# Substitutions in a minibinder against a DUF1810 protein

The target was a bacterial DUF1810 domain-containing protein.

Target sequence: MTDPYNLHRFVEAQDAGDTYATALEELRAGRKRSHWMWFVFPQIAGLGSSLMARTYAISSAAEADAYLRHPVLGPRLLEAAAAVAVLPAPSAADVLGAVDAVKLRSSMTLFARAAPHQPVFQRVLDRFYDGVPDEETDRRL

Starting minibinder: MKSEEDIIDEAIVRPLKRIKEILSELIERNAGGNKKLVKALIDASEFVEEMIYFIEERAEARRQ

A model of the two together, with the target as the first chain:
Amino acid sequence: MTDPYNLHRFVEAQDAGDTYATALEELRAGRKRSHWMWFVFPQIAGLGSSLMARTYAISSAAEADAYLRHPVLGPRLLEAAAAVAVLPAPSAADVLGAVDAVKLRSSMTLFARAAPHQPVFQRVLDRFYDGVPDEETDRRL
Amino acid sequence: MKSEEDIIDEAIVRPLKRIKEILSELIERNAGGNKKLVKALIDASEFVEEMIYFIEERAEARRQ
């Protein structure tokens, strides 16, 4: 047993139909057009009520740390966050829409706390959220 | 390669996507206001997104 959090669920979702590659293309183009937010920028459990939100929620700081150490998921998250950090768009909502912009802030807060030595997560918060983290995420850590 | 099932799915998805647009407009109009209302609108949009996702996933599976 090498996957106590079943992180494999993220690999499956991201690989299905080339979903991660599509997500990265859409991010770099500056406009999300398909469904990948749950899989690519997961957030702490307790924020979303839907089946998909619960299925792809991160249960704890320990799971977030394991996610970042995962040989596939960690590099993908860093790459996706870096793509967001350099977007010229005036807001995250212009790229993602209003709801997914809220979810992005939650996700970047989670991983900034889990990996404070990885500057890219705070860089996204600085770029699009005036450096202000998601209080709801902090309360659940 | 459109089937009758694909045509029906598109007819369901189209109004759901319009509902998402309306919810996004309401979220933006109420930003900085009633936080409980904004949270409820976000939850509703998430459920609508999930419905769209499941319908589009089953349509994609038919094309396999």

All structures and effects described here were computed from predicted interfaces rather than measured.

## S24N

S24N left predicted binding essentially unchanged. In the binder's first helix, serine had made no persistent target contact, and the longer asparagine only grazed target A98 and V99. The starting design remained the parent sequence.

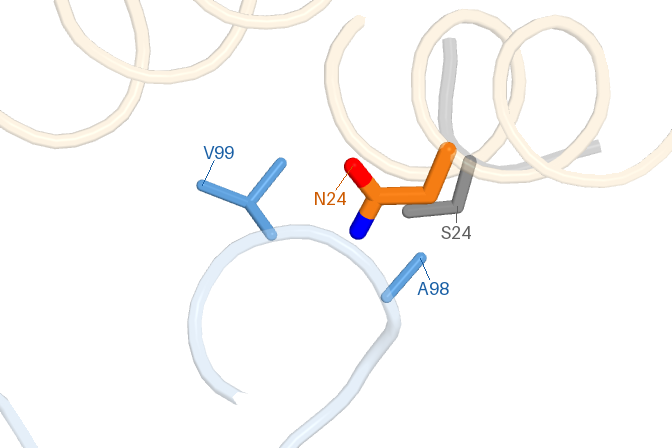
S24N beside target A98 and V99, with the old side chain in gray, the new one in orange and target residues in blue. Only one of the repeated predictions is pictured each time, with dashes for its possible hydrogen bonds; the description keeps to bonds found in a majority of the models.

## E46D

The E46D mutant was predicted to bind better and became the parent sequence. Like glutamate, this second-helix aspartate lay against target W38, hydrogen-bonded to W38 and S50, and formed a salt bridge with K103. Binder D43 gained hydrogen bonds to target S49, including its backbone. Shortening the acid by a methylene may have let the helix settle against that loop.

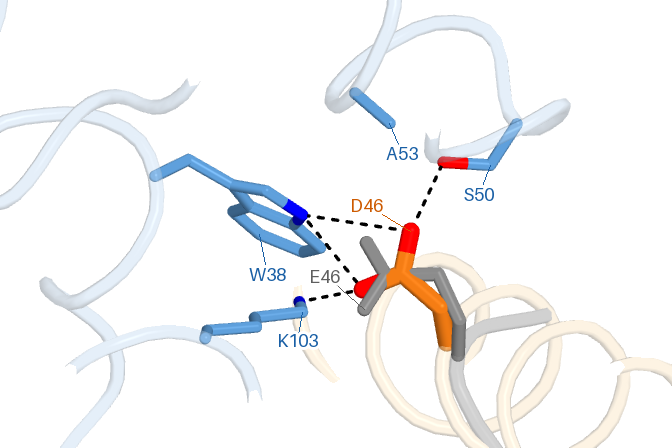
E46D with target W38, S50, A53 and K103.

## E49R

E49R was computed to be unfavorable and was dropped. The second-helix glutamate had touched target W38 and hydrogen-bonded to H35. Arginine instead met target V99 and paired with D100, but brought positive charge near K32 and K103. Binder E56 also lost its hydrogen bond to target H35. Repulsion and lost bonds probably outweighed the new salt bridge.

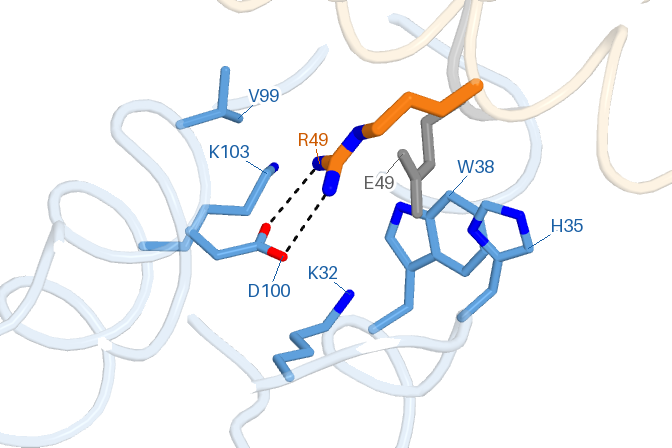
E49R with target K32, H35, W38, V99, D100 and K103.

## M1H, S24N and E50A

Predicted binding was weaker with M1H, S24N and E50A, so none was kept. Binder position 1 made no lasting contact, and N24 only brushed target V99. In the second helix, A50 still touched target W38 and M52 but could not reproduce glutamate's hydrogen bonds to the L51 and M52 backbone. That loss was the likeliest cause, although E50A was not isolated.

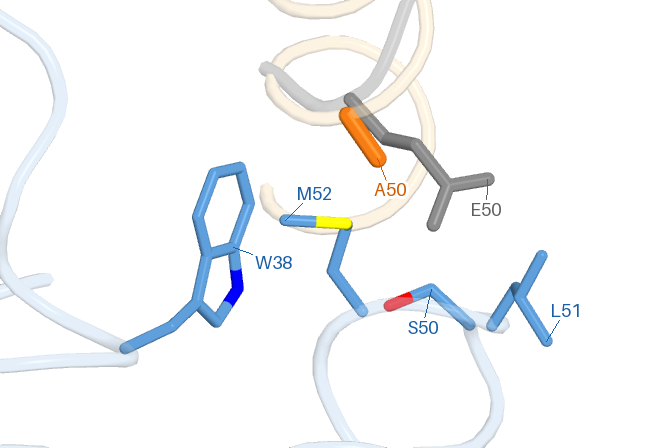
E50A with target W38, S50, L51 and M52.

## I42V and E50A

The mutant combining I42V and E50A was predicted to bind worse and was discarded. In the second helix, valine preserved isoleucine's contact with target V102, while A50 again gave up the backbone hydrogen bonds. New binder contacts with target A98 and V99 apparently did not compensate.

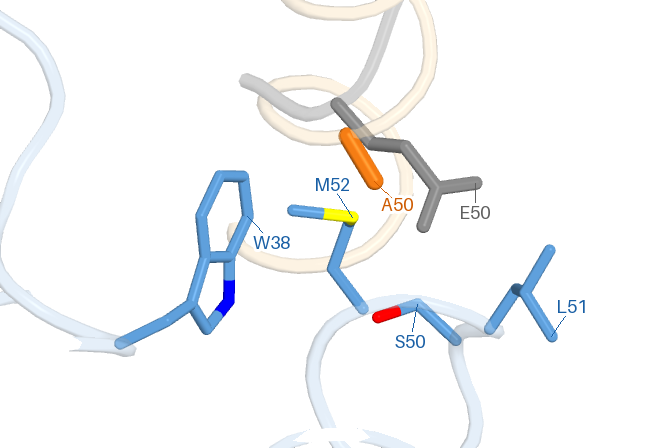
E50A beside target W38, S50, L51 and M52.

## K39F and Y53W

Together, K39F and Y53W were computed to be strongly unfavorable, and the parent sequence stood. Both lay in the second helix. K39 had skimmed target L47, whereas phenylalanine reached V102 and E136. Y53 had nestled among target H35, W38, F39 and M52, but tryptophan retained only H35 and M52. Binder D46 also lost its hydrogen bonds. The larger indole may have fitted poorly, though either substitution could have disturbed the helix's placement.

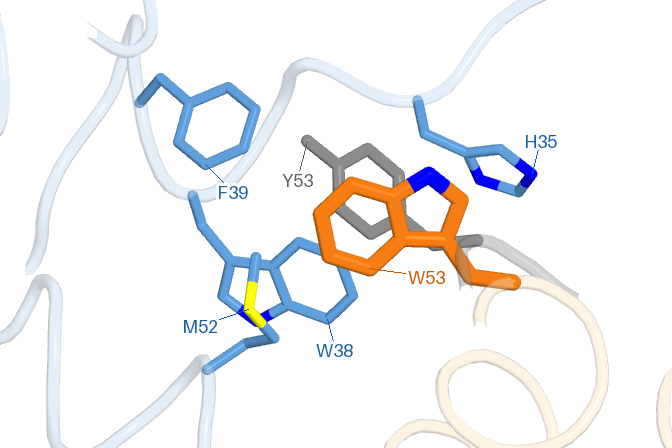
Y53W with target H35, W38, F39 and M52.

## E28A

E28A was computed to be about neutral and was not retained. Trimming this first-helix glutamate removed only a glancing contact with target A98, which seemed to contribute little.

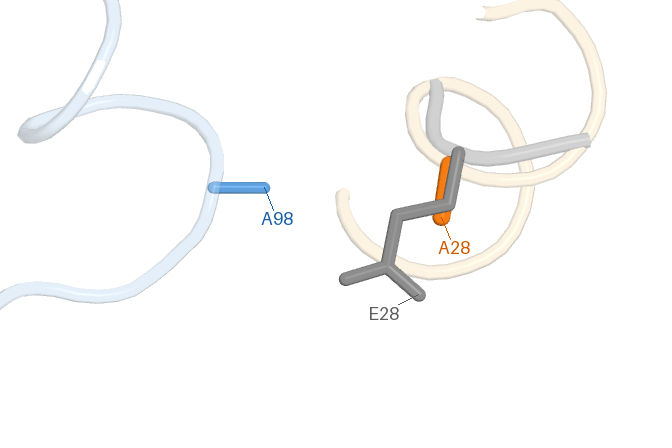
E28A beside target A98.

## E50W and F54M

Predicted binding was far weaker with E50W and F54M, and both were dropped. W50 touched target W38 and M52, but its indole could not replace a carboxylate as an acceptor for backbone NH groups. One helical turn along, methionine lost the contact that binder F54 had made with target M52. Either loss could have contributed.

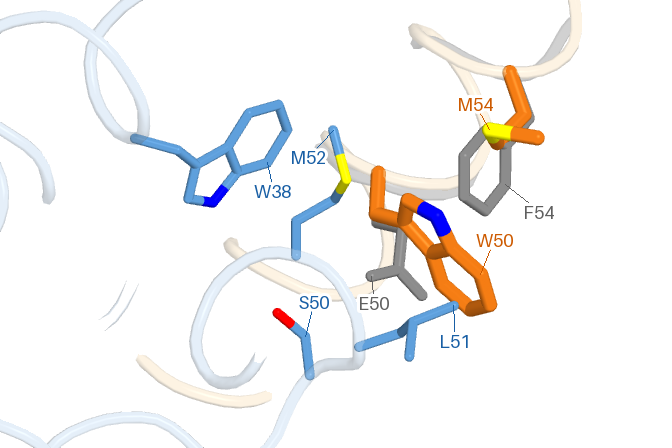
E50W and F54M with target W38, S50, L51 and M52.

## S45F

The S45F mutant was predicted to bind about as well as the parent sequence, which was retained. This second-helix phenylalanine rested against target V99, which serine had only grazed, but the added hydrophobic contact brought no evident gain.

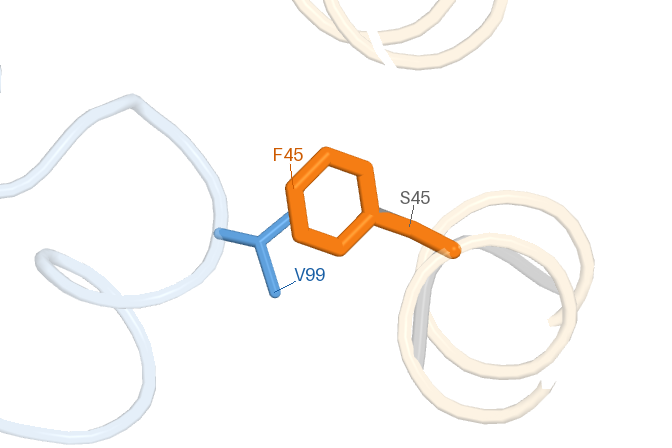
S45F beside target V99.

## K17Y, S24N and I27V

K17Y, S24N and I27V, all in the first helix, were jointly computed to be favorable and were carried forward. Where lysine had made no steady contact, Y17 lay against target H35 and hydrogen-bonded to it. N24 now hydrogen-bonded to the backbone of target A98 and V99, and V27 met those residues more fully than isoleucine had. Binder K20, however, approached the like-charged target K32. Since S24N alone had been neutral, the gain presumably required at least one of its partners.

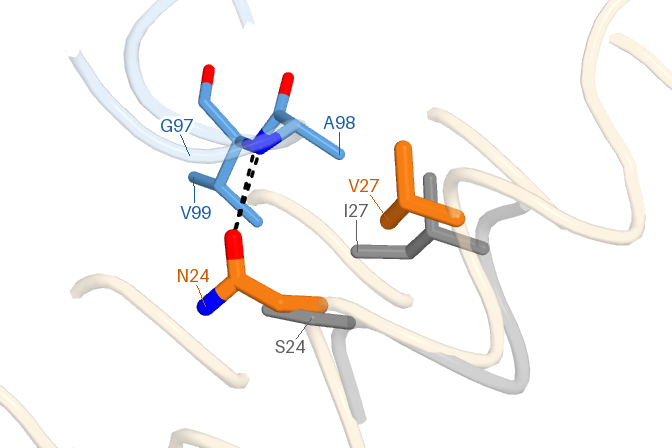
S24N and I27V with target G97, A98 and V99.

## I42V and S45G

Predicted binding was stronger with I42V and S45G, and this mutant became the parent sequence. Both smaller residues drew back from target V99, while V42 still touched V102. Binder N24 and V27 also lost their packing against target V99, and N24 gained contact with G97. Reduced crowding might have helped, but these contacts did not clearly explain the gain.

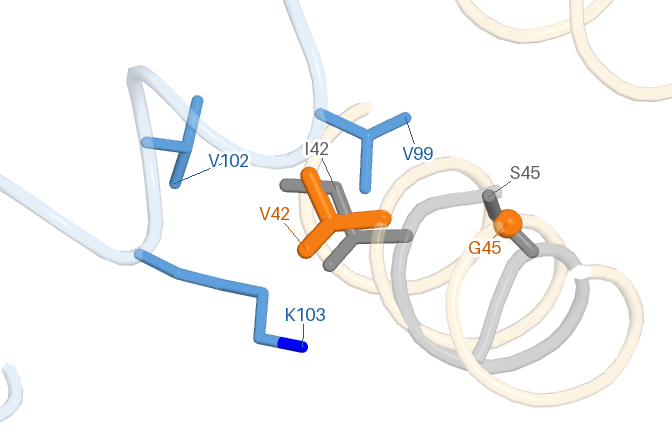
I42V and S45G with target V99, V102 and K103.

## Y53F

Y53F made little difference to predicted binding, and tyrosine was kept. Phenylalanine preserved the contacts with target H35, W38, F39 and M52, suggesting that the ring mattered more than its hydroxyl.

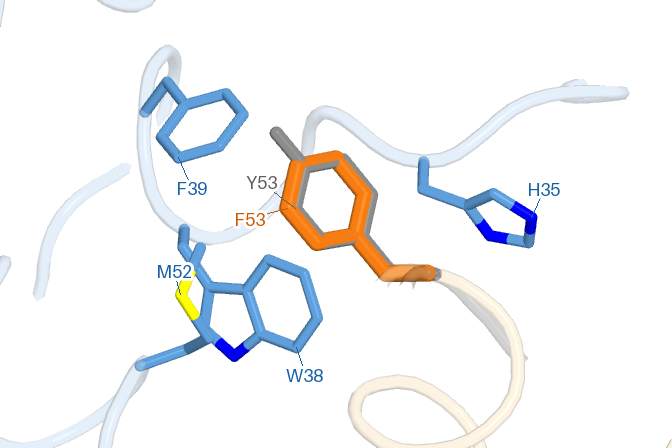
Y53F with target H35, W38, F39 and M52.

## E28S

E28S was computed to be roughly neutral and was not adopted. Glutamate had by now settled against target A98, which serine scarcely reached. As with alanine, shortening this side chain seemed to cost little.

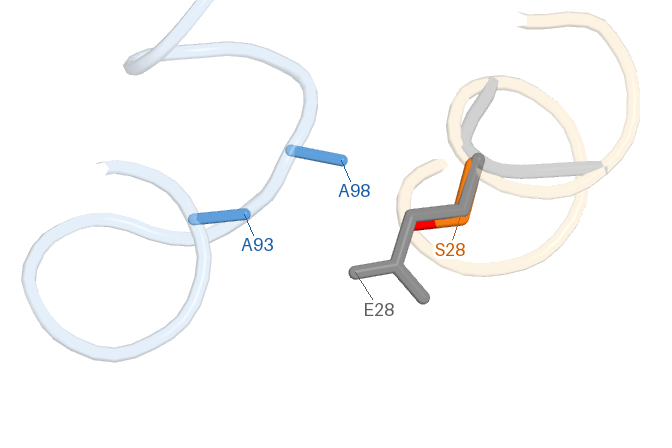
E28S with target A93 and A98.

## K35F and E50Q

With K35F and E50Q, predicted binding stayed about level, so the parent sequence was unchanged. In the second helix, F35 traded lysine's salt bridge with target E135 for contact with E136. Q50 lost a hydrogen bond to target S50 and its packing against L51, yet still hydrogen-bonded to the L51 and M52 backbone. An amide oxygen can accept such bonds, so these may have mattered more than the charge.

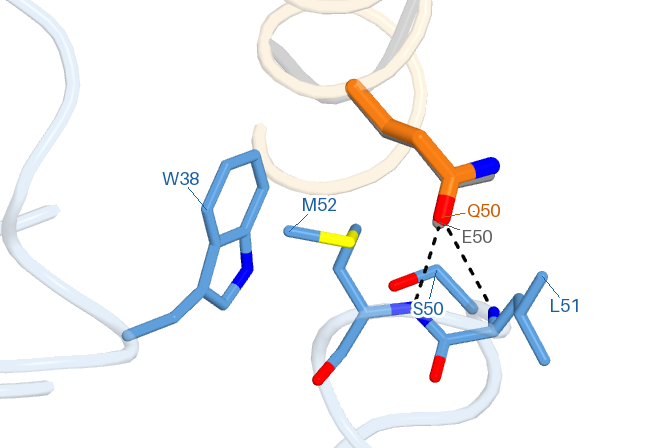
E50Q with target W38, S50, L51 and M52.

## E28Y, G45V and I52Q

The mutant carrying E28Y, G45V and I52Q was predicted to bind much worse and was set aside. Y28 had less contact with target A98 than glutamate, V45 had more with V99 than glycine, and second-helix Q52 touched H35 as isoleucine had. Binder Y17 lost its hydrogen bond to target H35, and N24 left G97. The helices may have shifted, but no single substitution could be blamed, and phenylalanine had been tolerated at position 45 in an earlier parent sequence.

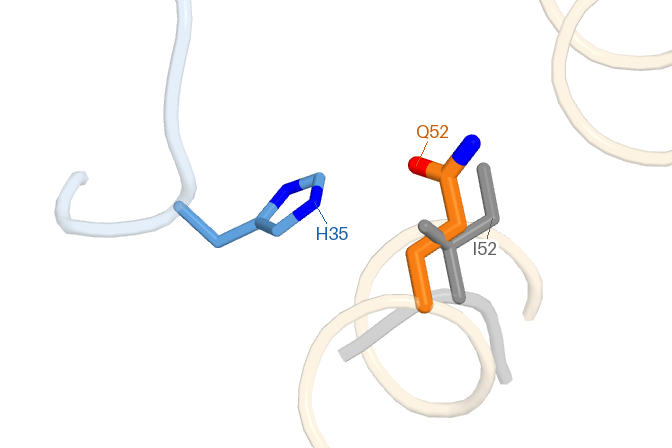
I52Q beside target H35.

## E60A

E60A had no appreciable effect on predicted binding and was not kept. Near the end of the binder's second helix, neither residue engaged the target consistently.

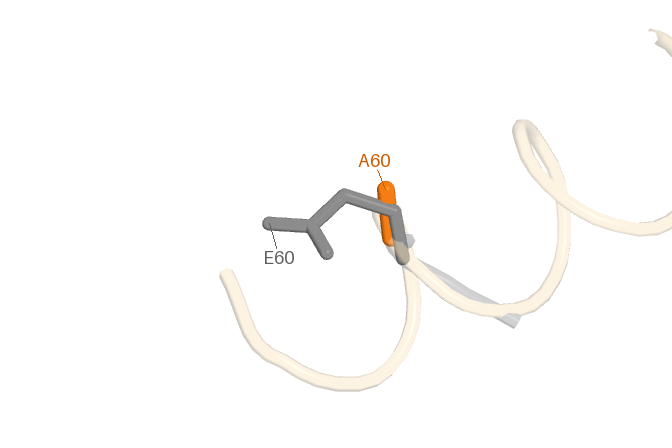
E60A, with no target residue close enough to be drawn.

## The resulting design

The best design carried K17Y, S24N, I27V, I42V, S45G and E46D. It was predicted to bind far better than the starting design, with a confidently modelled interface.

Final sequence: MKSEEDIIDEAIVRPLYRIKEILNELVERNAGGNKKLVKALVDAGDFVEEMIYFIEERAEARRQ

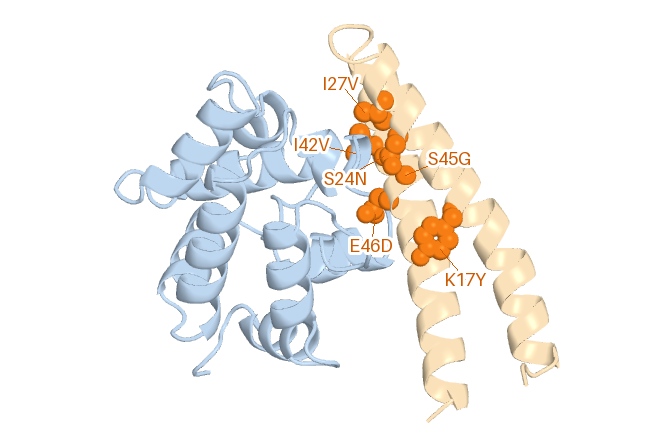
The final complex, with the target in pale blue, the binder in pale orange and side chains that differ from the start as orange spheres.

## What the target wants from a binder

The predictions favored a second helix that combined hydrogen-bond acceptors with aromatic packing. Binder position 46 was best served by the shorter acid, aspartate, facing target W38, S50 and K103. Position 50 appeared to need an acceptor, glutamate or glutamine, for the backbone of target L51 and M52. Glutamate suited position 49, near target K32 and H35, and tyrosine or phenylalanine suited position 53, among target H35, W38, F39 and M52.

Other predicted gains came in groups. Binder Y17 reached target H35 while N24 and V27 engaged the region around A98, and the small pair V42 and G45 was favored near target V102 and V99. Alanine was tolerated at binder positions 28 and 60.

The predictions argued against arginine at binder position 49 and, from combined substitutions only, against alanine or tryptophan at 50, tryptophan at 53, and the trio of Y28, V45 and Q52. Overall, they favored preserving the hydrogen bonds to target H35, W38 and the L51–M52 backbone over simply adding hydrophobic bulk.